User: An exposed methionine sits on a strand of my target, a PepSY domain-containing protein from Gammaproteobacteria. What does a minibinder need in order to fit the surface around it?

Target: MLRLMRMFLLLFAMMLAPNAVALTNQQPEVSKEQATELAQQRFPGKILKVQAESSQYRVRLMQENGRVVTVLVNNRTGQVKRDNK

Starting binder: QHHHSLGAGEALAKLSPRARRRARRLFKRFLRENLGDDDDDDDEVLEENSPAYYDTLDSFVKIRGISDDDD

This is the structural model for those sequences.
């Protein structure tokens, strides 16, 4: 009798503590917004176009001299490099 | 304030309406030439009339030296 009540109390306590650890790591480590910030830190300019590719973001920006540069941001590591154009 | 008017920056605000229209036309051509926006891909292009659009256009005006007397 008493042991069954304690078992129900333990089960009830488990229901009251929803450990919904929904660590949604389904997204890339780097978001599109973060990628534009990273690109602008390395290559100051105004964002013209952002294209999400499978493994990277392709960011086009206008520099202060009026040139358009293409910057690649890895969507897992955040590594920033200039594309050859 | 409730909504910032997505107004022109300092360089753009100094232009007459006619010069602003010219600046927009030149900026549009610049974007076409440099971005090659012929594709139907899911490209996130600078949205016209967005805050970023006007900020970028203002910078373009400064860089190109666009003025009312520019022939």
């Amino acid at each position: 009798m008493l042991r069954l009540m304690r078992m129900f109390l333990l089960l009830f306590a488990m229901m009251l503590a929803p450990n919904a650890v929904a660590l949604t790591n389904q997204q890339p480590e780097v978001s599109k917004e973060q990628a534009t910030e990273l690109a602008q830190q390395r290559f100051p300019g105004k964002i013209l176009k952002v294209q999400a590719e499978s493994s990277q973001y392709r960011v086009r920006l206008m520099q202060e001299n009026g040139r358009v540069v293409t910057v690649l941001v890895n969507n897992r590591t955040g590594q920033v490099k200039r594309d050859n154009k | 304030q409730h909504h910032h008017s997505l107004g022109a920056g300092e360089a753009l605000a100094k232009l007459s309406p006619r010069a602003r229209r010219r600046a927009r036309r030149l900026f549009k051509r610049f974007l076409r030439e440099n971005l090659g926006d012929d594709d139907d891909d899911d490209d996130e292009v600078l949205e016209e009339n967005s805050p970023a659009y006007y900020d970028t256009l203002d910078s373009f005006v400064k860089i190109r030296g666009i003025s009312d007397d520019d022939d």

Reply: The structures and binding effects here are all computed, and would take experiments to confirm. The starting binder sets its second and third helices around that methionine, target Met62, while the loop between them pairs with a target strand at Leu48 and Val50. Each design mutates the incumbent, the best binder so far, and is compared with it.

User: Are valine in place of Asn34 and glutamate in place of Thr56 likely to hurt the interaction?

Reply: Yes, the predicted harm is large. In helix 2, Asn34 makes a backbone hydrogen bond to target Arg60 and touches Val68; in helix 3, Thr56 rests against target Lys46. The variant cannot be placed reliably, so its contacts are unknown and neither mutation can be singled out.

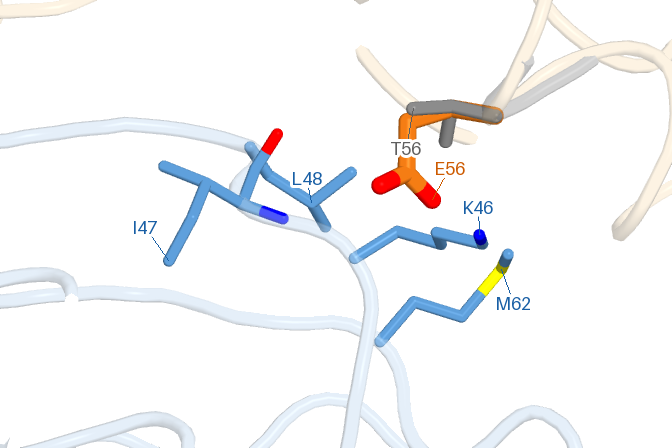
Glutamate (orange) in place of Thr56 (gray), overlaid on the earlier pose, with target Lys46, Leu48 and Met62 in blue. In every panel, a dashed line is a polar contact in that particular model; some don't hold up in repeat predictions, and the text doesn't count them.

User: So if I introduce asparagine in place of Ile63, does binding go down?

Reply: No, predicted binding holds steady, and the incumbent stays. The helix 3 isoleucine lies against target Met62, Glu64 and Gly66. Asparagine hydrogen-bonds to the target's Glu64 backbone and touches Asn65 and Gly66, apparently an even trade.

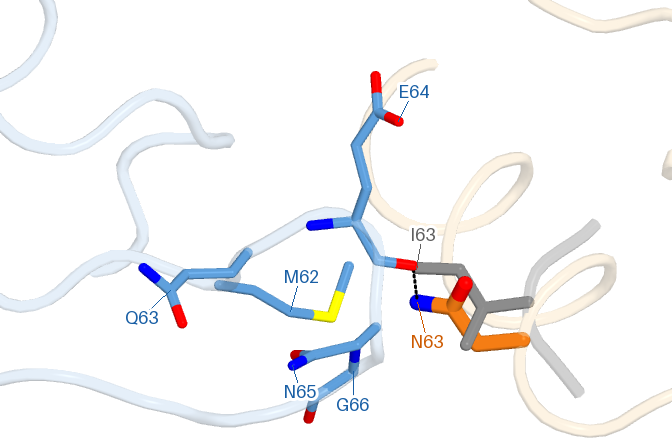
Asparagine in place of Ile63, beside target Met62 through Gly66.

User: Would a design with proline in place of Phe30 and methionine in place of Leu31 outcompete the incumbent?

Reply: No, it is predicted to lose badly. Phe30 covers target Met62 and Val68, and binder Leu31 meets target Leu48, whereas the variant finds no dependable fit. Proline may disrupt helix 2, though its effect is not isolated.

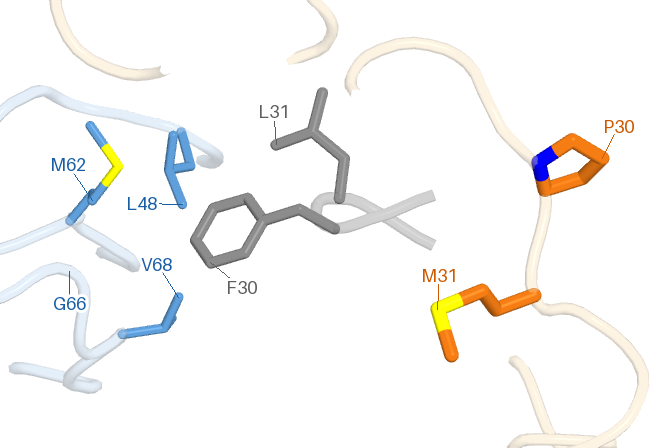
Proline in place of Phe30 and methionine in place of Leu31, overlaid on the earlier pose near target Leu48, Met62 and Val68.

User: Is it likely to hurt if I put isoleucine in place of Phe30, aspartate in place of Glu44 and glutamate in place of Asp55?

Reply: Yes, the modelled interaction weakens. Ile30 loses the ring's hold on target Met62 and Val68, and in helix 3, Glu55 gives up the salt bridge to target Lys46. Loop residue Asp44 keeps the salt bridge to target Lys32 and backbone bond to Val50, making it the least obvious culprit.

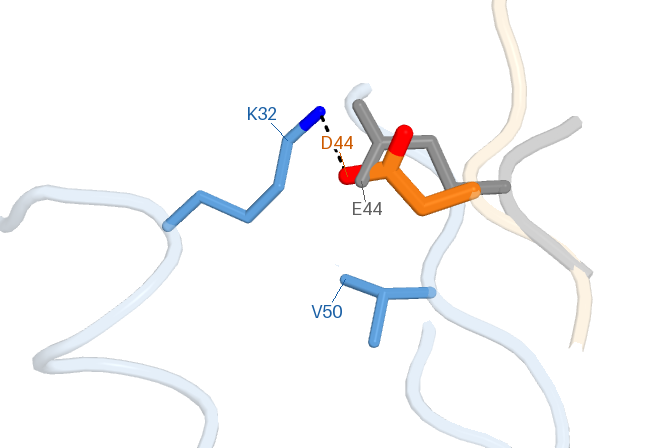
Aspartate in place of Glu44, with target Lys32 and Val50.

User: With alanine in place of Glu10, proline in place of Asp41 and tyrosine in place of Glu44, does binding go down?

Reply: No, predicted binding goes up, and this becomes the incumbent. Tyr44 trades the salt bridge to target Lys32 for nonpolar contact with Ile47 and Val50, keeping the backbone pairing. Binder Asp42 gains a backbone hydrogen bond to target Lys32. Binder positions 10, in helix 1, and 41, in the loop, make no lasting contact before or after, but could contribute indirectly.

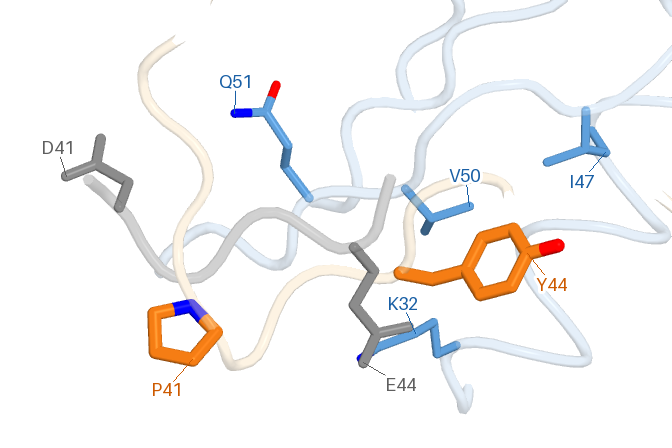
Tyrosine in place of Glu44 and proline in place of Asp41, with target Lys32, Ile47 and Val50.

User: Would tyrosine in place of Phe60 outcompete the incumbent?

Reply: Plausibly not; they are predicted to be evenly matched, so phenylalanine stays. Either ring reaches from helix 3 to target Met62, and the hydroxyl adds no evident contact.

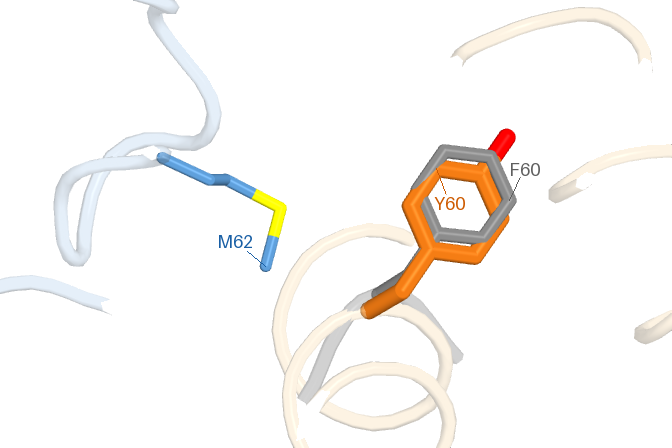
Tyrosine in place of Phe60, beside target Met62.

User: Are leucine in place of Tyr44, isoleucine in place of Phe60 and valine in place of Ile63 likely to hurt?

Reply: Yes, severely, by the prediction. Leu44 keeps target Val50 but touches Lys32 instead of Ile47. Binder Ile60 still meets target Met62, while binder Val63 no longer does. Thinner coverage of both nonpolar patches may be responsible.

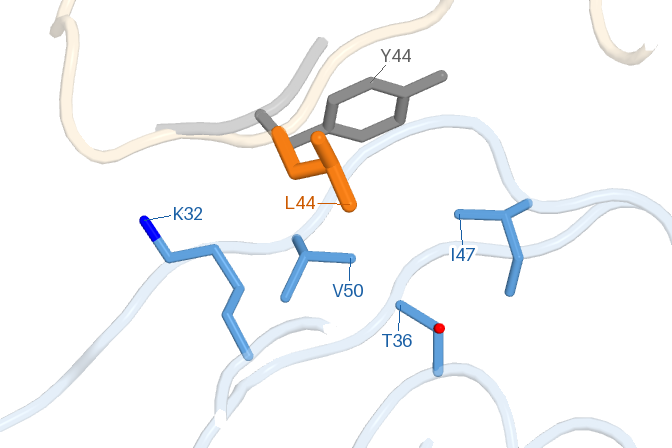
Leucine in place of Tyr44, with target Lys32, Ile47 and Val50.

User: If I introduce leucine in place of Asn34 and methionine in place of Tyr44, does binding drop?

Reply: Yes, computed binding drops. Leu34 still touches target Val68 but loses the hydrogen bond to Arg60. Binder Met44 stays paired with target Val50, yet exchanges Ile47 for Lys32. Either loss could matter.

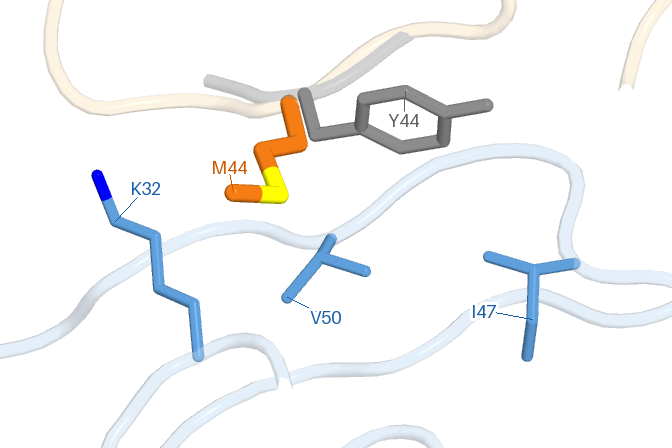
Methionine in place of Tyr44, near target Lys32, Ile47 and Val50.

User: Would asparagine in place of Asp42, with alanine in place of Asp43, beat the incumbent?

Reply: Probably not; the prediction is a tie, and neither is kept. Asn42 only grazes target Lys32, where aspartate has a backbone hydrogen bond. Its loop neighbour Ala43 preserves the contact with target Gln51.

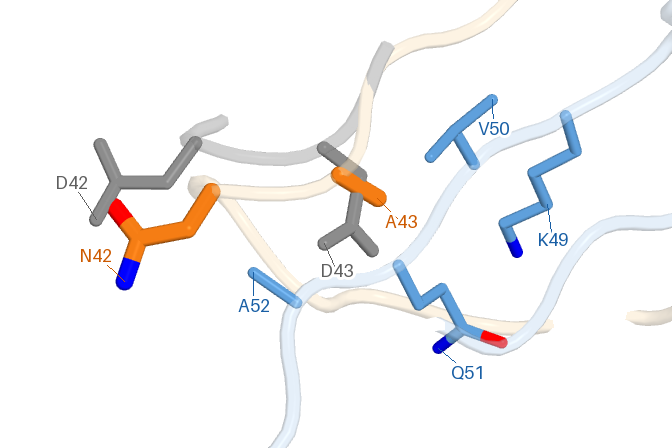
Alanine in place of Asp43 and asparagine in place of Asp42, with target Lys49 through Ala52.

User: Is the interaction likely to suffer with alanine in place of Ile63 and alanine in place of Asp69?

Reply: No, it is actually predicted to improve, and both mutations carry forward. Ala63 touches target Asn65 instead of Met62, Glu64 and Gly66, while binder position 69 has no stable contact either way. A small side chain may sit more comfortably against this target loop, though removing the tail's charge could also count.

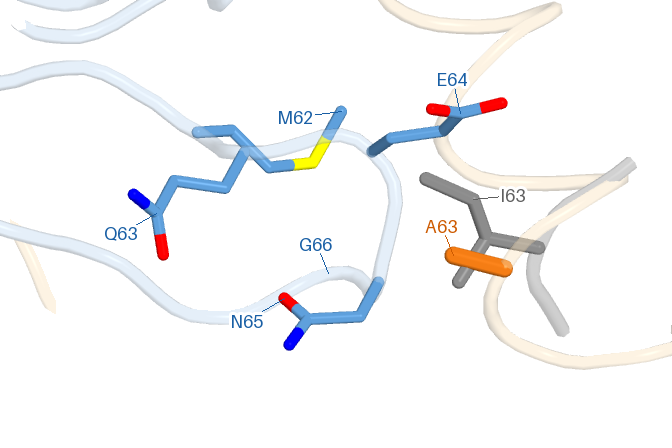
Alanine in place of Ile63, beside target Met62 through Gly66.

User: So if I introduce only asparagine in place of Asp42, does binding go down?

Reply: No, modelled binding rises, giving a new incumbent. Both residues make a backbone hydrogen bond to target Lys32, and binder Leu31 slips off target Leu48. These contacts do not explain the gain.

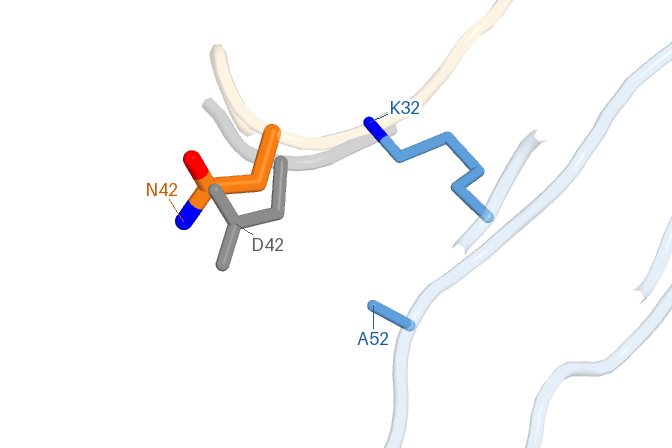
Asparagine in place of Asp42, with target Lys32 and Ala52.

User: Would a design with aspartate in place of Asn34 and proline in place of Asp43 outcompete that one?

Reply: No, it is expected to lose by a wide margin. Asp34 retains the contacts with target Arg60 and Val68, but Pro43 only skims the target, loosening the contact with Gln51. Proline may distort the loop just before its paired stretch, or the new charge at binder position 34 may be unwelcome.

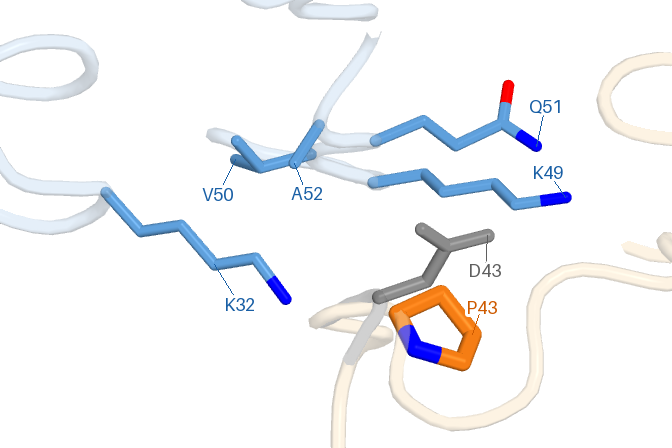
Proline in place of Asp43, near target Lys32, Lys49 and Gln51.

User: Are glycine in place of Asp38, leucine in place of Tyr44 and aspartate in place of Thr56 likely to hurt?

Reply: Yes, predicted binding is much weaker. Gly38 forfeits the loop's salt bridge to target Lys49, and Leu44 loses target Ile47. Asp56 still meets target Lys46, but binder Leu46 loses its backbone bond to target Leu48. The damage seems spread along the loop.

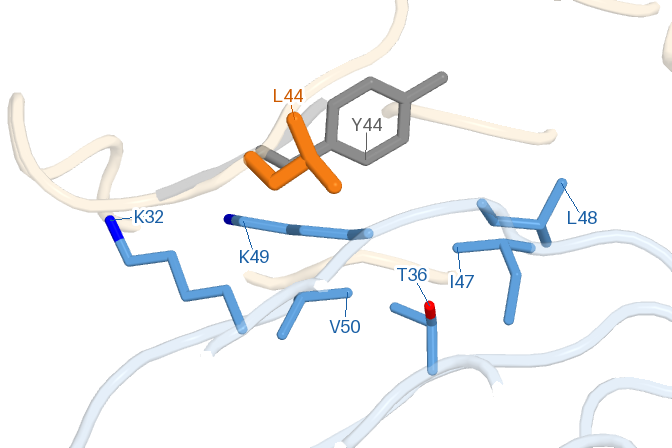
Leucine in place of Tyr44, with target Lys32 and Ile47 through Val50.

User: With glutamate in place of Asn42, histidine in place of Asp43 and threonine in place of Tyr44, does binding fall?

Reply: Yes, it is computed to fall. Glu42 and His43 preserve the contacts with target Lys32 and Gln51, respectively. Thr44 keeps the backbone pairing and hydrogen-bonds to target Lys32, which apparently cannot replace the ring's cover over Ile47 and Val50.

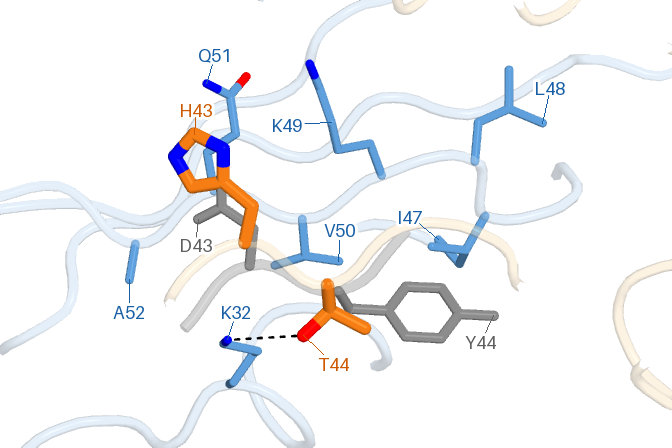
Threonine in place of Tyr44 and histidine in place of Asp43, with target Lys32, Ile47, Val50 and Gln51.

User: Would restoring aspartate in place of Pro41 and isoleucine in place of Ala63 beat the incumbent?

Reply: No, it is predicted to trail far behind. Ile63 leaves target Asn65 and regains Met62, Glu64 and Gly66, so broader contact need not be better. Binder position 41 still has no steady partner, yet Asp38 loses its salt bridge to target Lys49. Pro41 may therefore help shape the binder's loop.

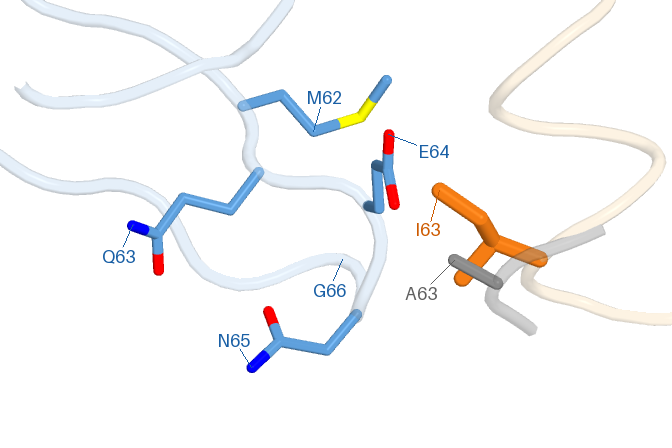
Isoleucine in place of Ala63, beside target Met62 through Gly66.

User: Is it likely to hurt if I put leucine in place of Asp37 and leucine in place of Ala63?

Reply: Yes, weaker binding is expected. Leu37 loses a faint loop contact with target Lys49. Leu63 extends beyond target Asn65 to Met62 and Glu64, while binder Asp55 sits less closely against target Lys46. Extra bulk might nudge helix 3.

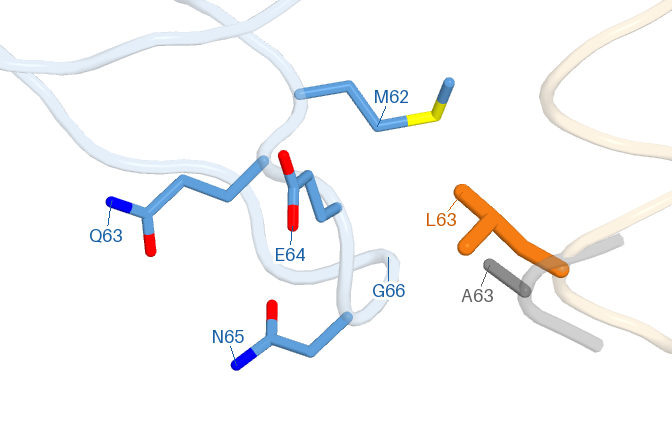
Leucine in place of Ala63, near target Met62, Glu64 and Asn65.

User: So if I introduce serine in place of Asp55, does binding go down?

Reply: No, it holds level in the prediction, and aspartate stays. Serine replaces the salt bridge to target Lys46 with a hydrogen bond, suggesting that a neutral polar partner can suffice.

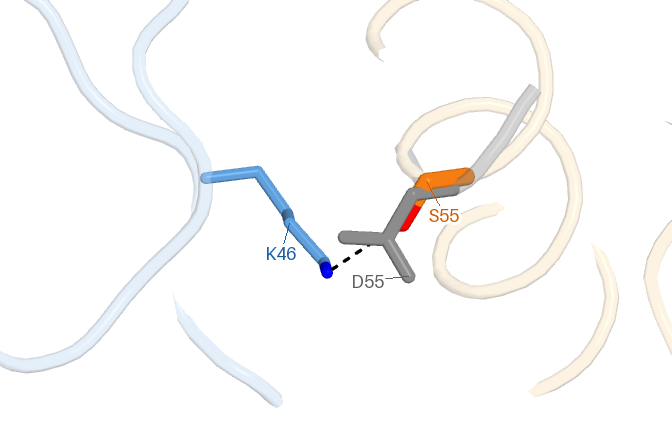
Serine in place of Asp55, beside target Lys46.

User: Would tyrosine in place of Phe60 outcompete the present incumbent?

Reply: Plausibly not; their computed binding is again comparable, so nothing changes. Both rings lean on target Met62, and binder Leu31 regains target Leu48 without clear benefit.

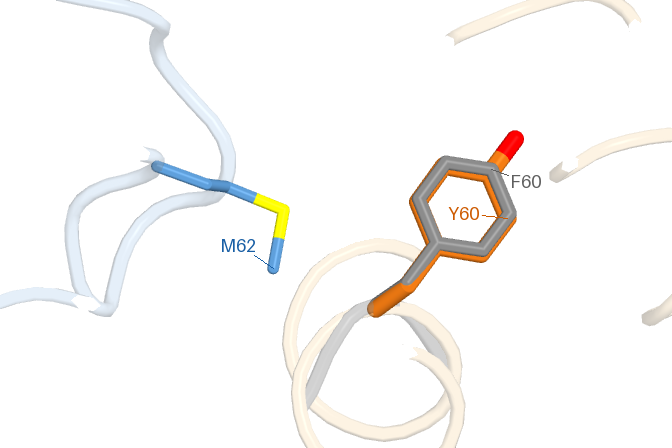
Tyrosine in place of Phe60, with target Met62.

User: Are lysine in place of Leu35, proline in place of Asp37 and glycine in place of Asp55 likely to hurt?

Reply: Yes, the predicted loss is large. In helix 2, Leu35 nestles against target Leu48, Lys49 and Arg60. Lysine keeps only Leu48 and a backbone bond to Lys49, and brings positive charge to a positive patch. Pro37 turns a faint contact with target Lys49 into a backbone bond, but binder Asp38 loses its salt bridge there, and Gly55 scarcely reaches target Lys46. All may contribute.

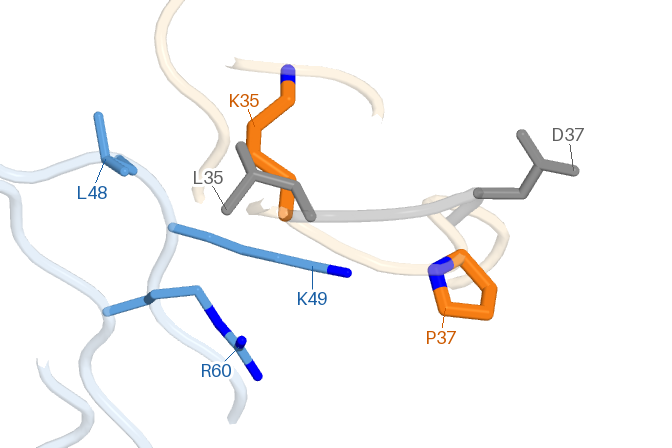
Lysine in place of Leu35 and proline in place of Asp37, with target Leu48, Lys49 and Arg60.

User: Which design comes out best overall?

Reply: The one carrying Ala10, Pro41, Asn42, Tyr44, Ala63 and Ala69, which is predicted to bind far better than the start, with a confidently modelled interface.

Its sequence: QHHHSLGAGAALAKLSPRARRRARRLFKRFLRENLGDDDDPNDYVLEENSPAYYDTLDSFVKARGISDADD

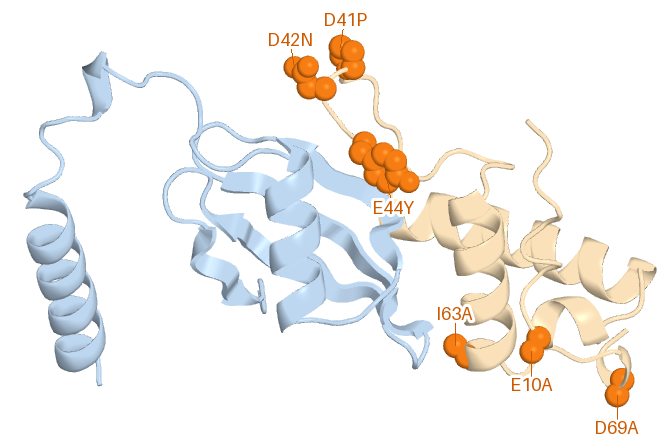
The final complex, with the target pale blue, the binder pale orange and side chains changed from the start as orange spheres.

User: What does this target want from a binder?

Reply: The predictions favor a loop whose backbone, at binder Tyr44 and Leu46, pairs with target Val50 and Leu48, while the tyrosine ring covers target Ile47. From the helices, they favor nonpolar Phe30, Leu35 and a ring at position 60, phenylalanine or tyrosine, over the target patch of Leu48, Met62 and Val68. Small Ala63 appears to suit the target loop at Asn65.

Around that core, the favored design gives the target's positive residues polar partners: binder Asn34 for Arg60, Asp38 for Lys49, Asn42 for Lys32, and Asp55, or equally serine, for Lys46.

The predictions lean against losing the rings at binder positions 30 and 44, replacing Asn34, or placing lysine at 35, an acid at 56 or a bulky nonpolar residue at 63. Proline accompanies a gain at 41 but large losses at 30 and 43. Most of these lessons come from combined mutations, so each residue's share remains an inference.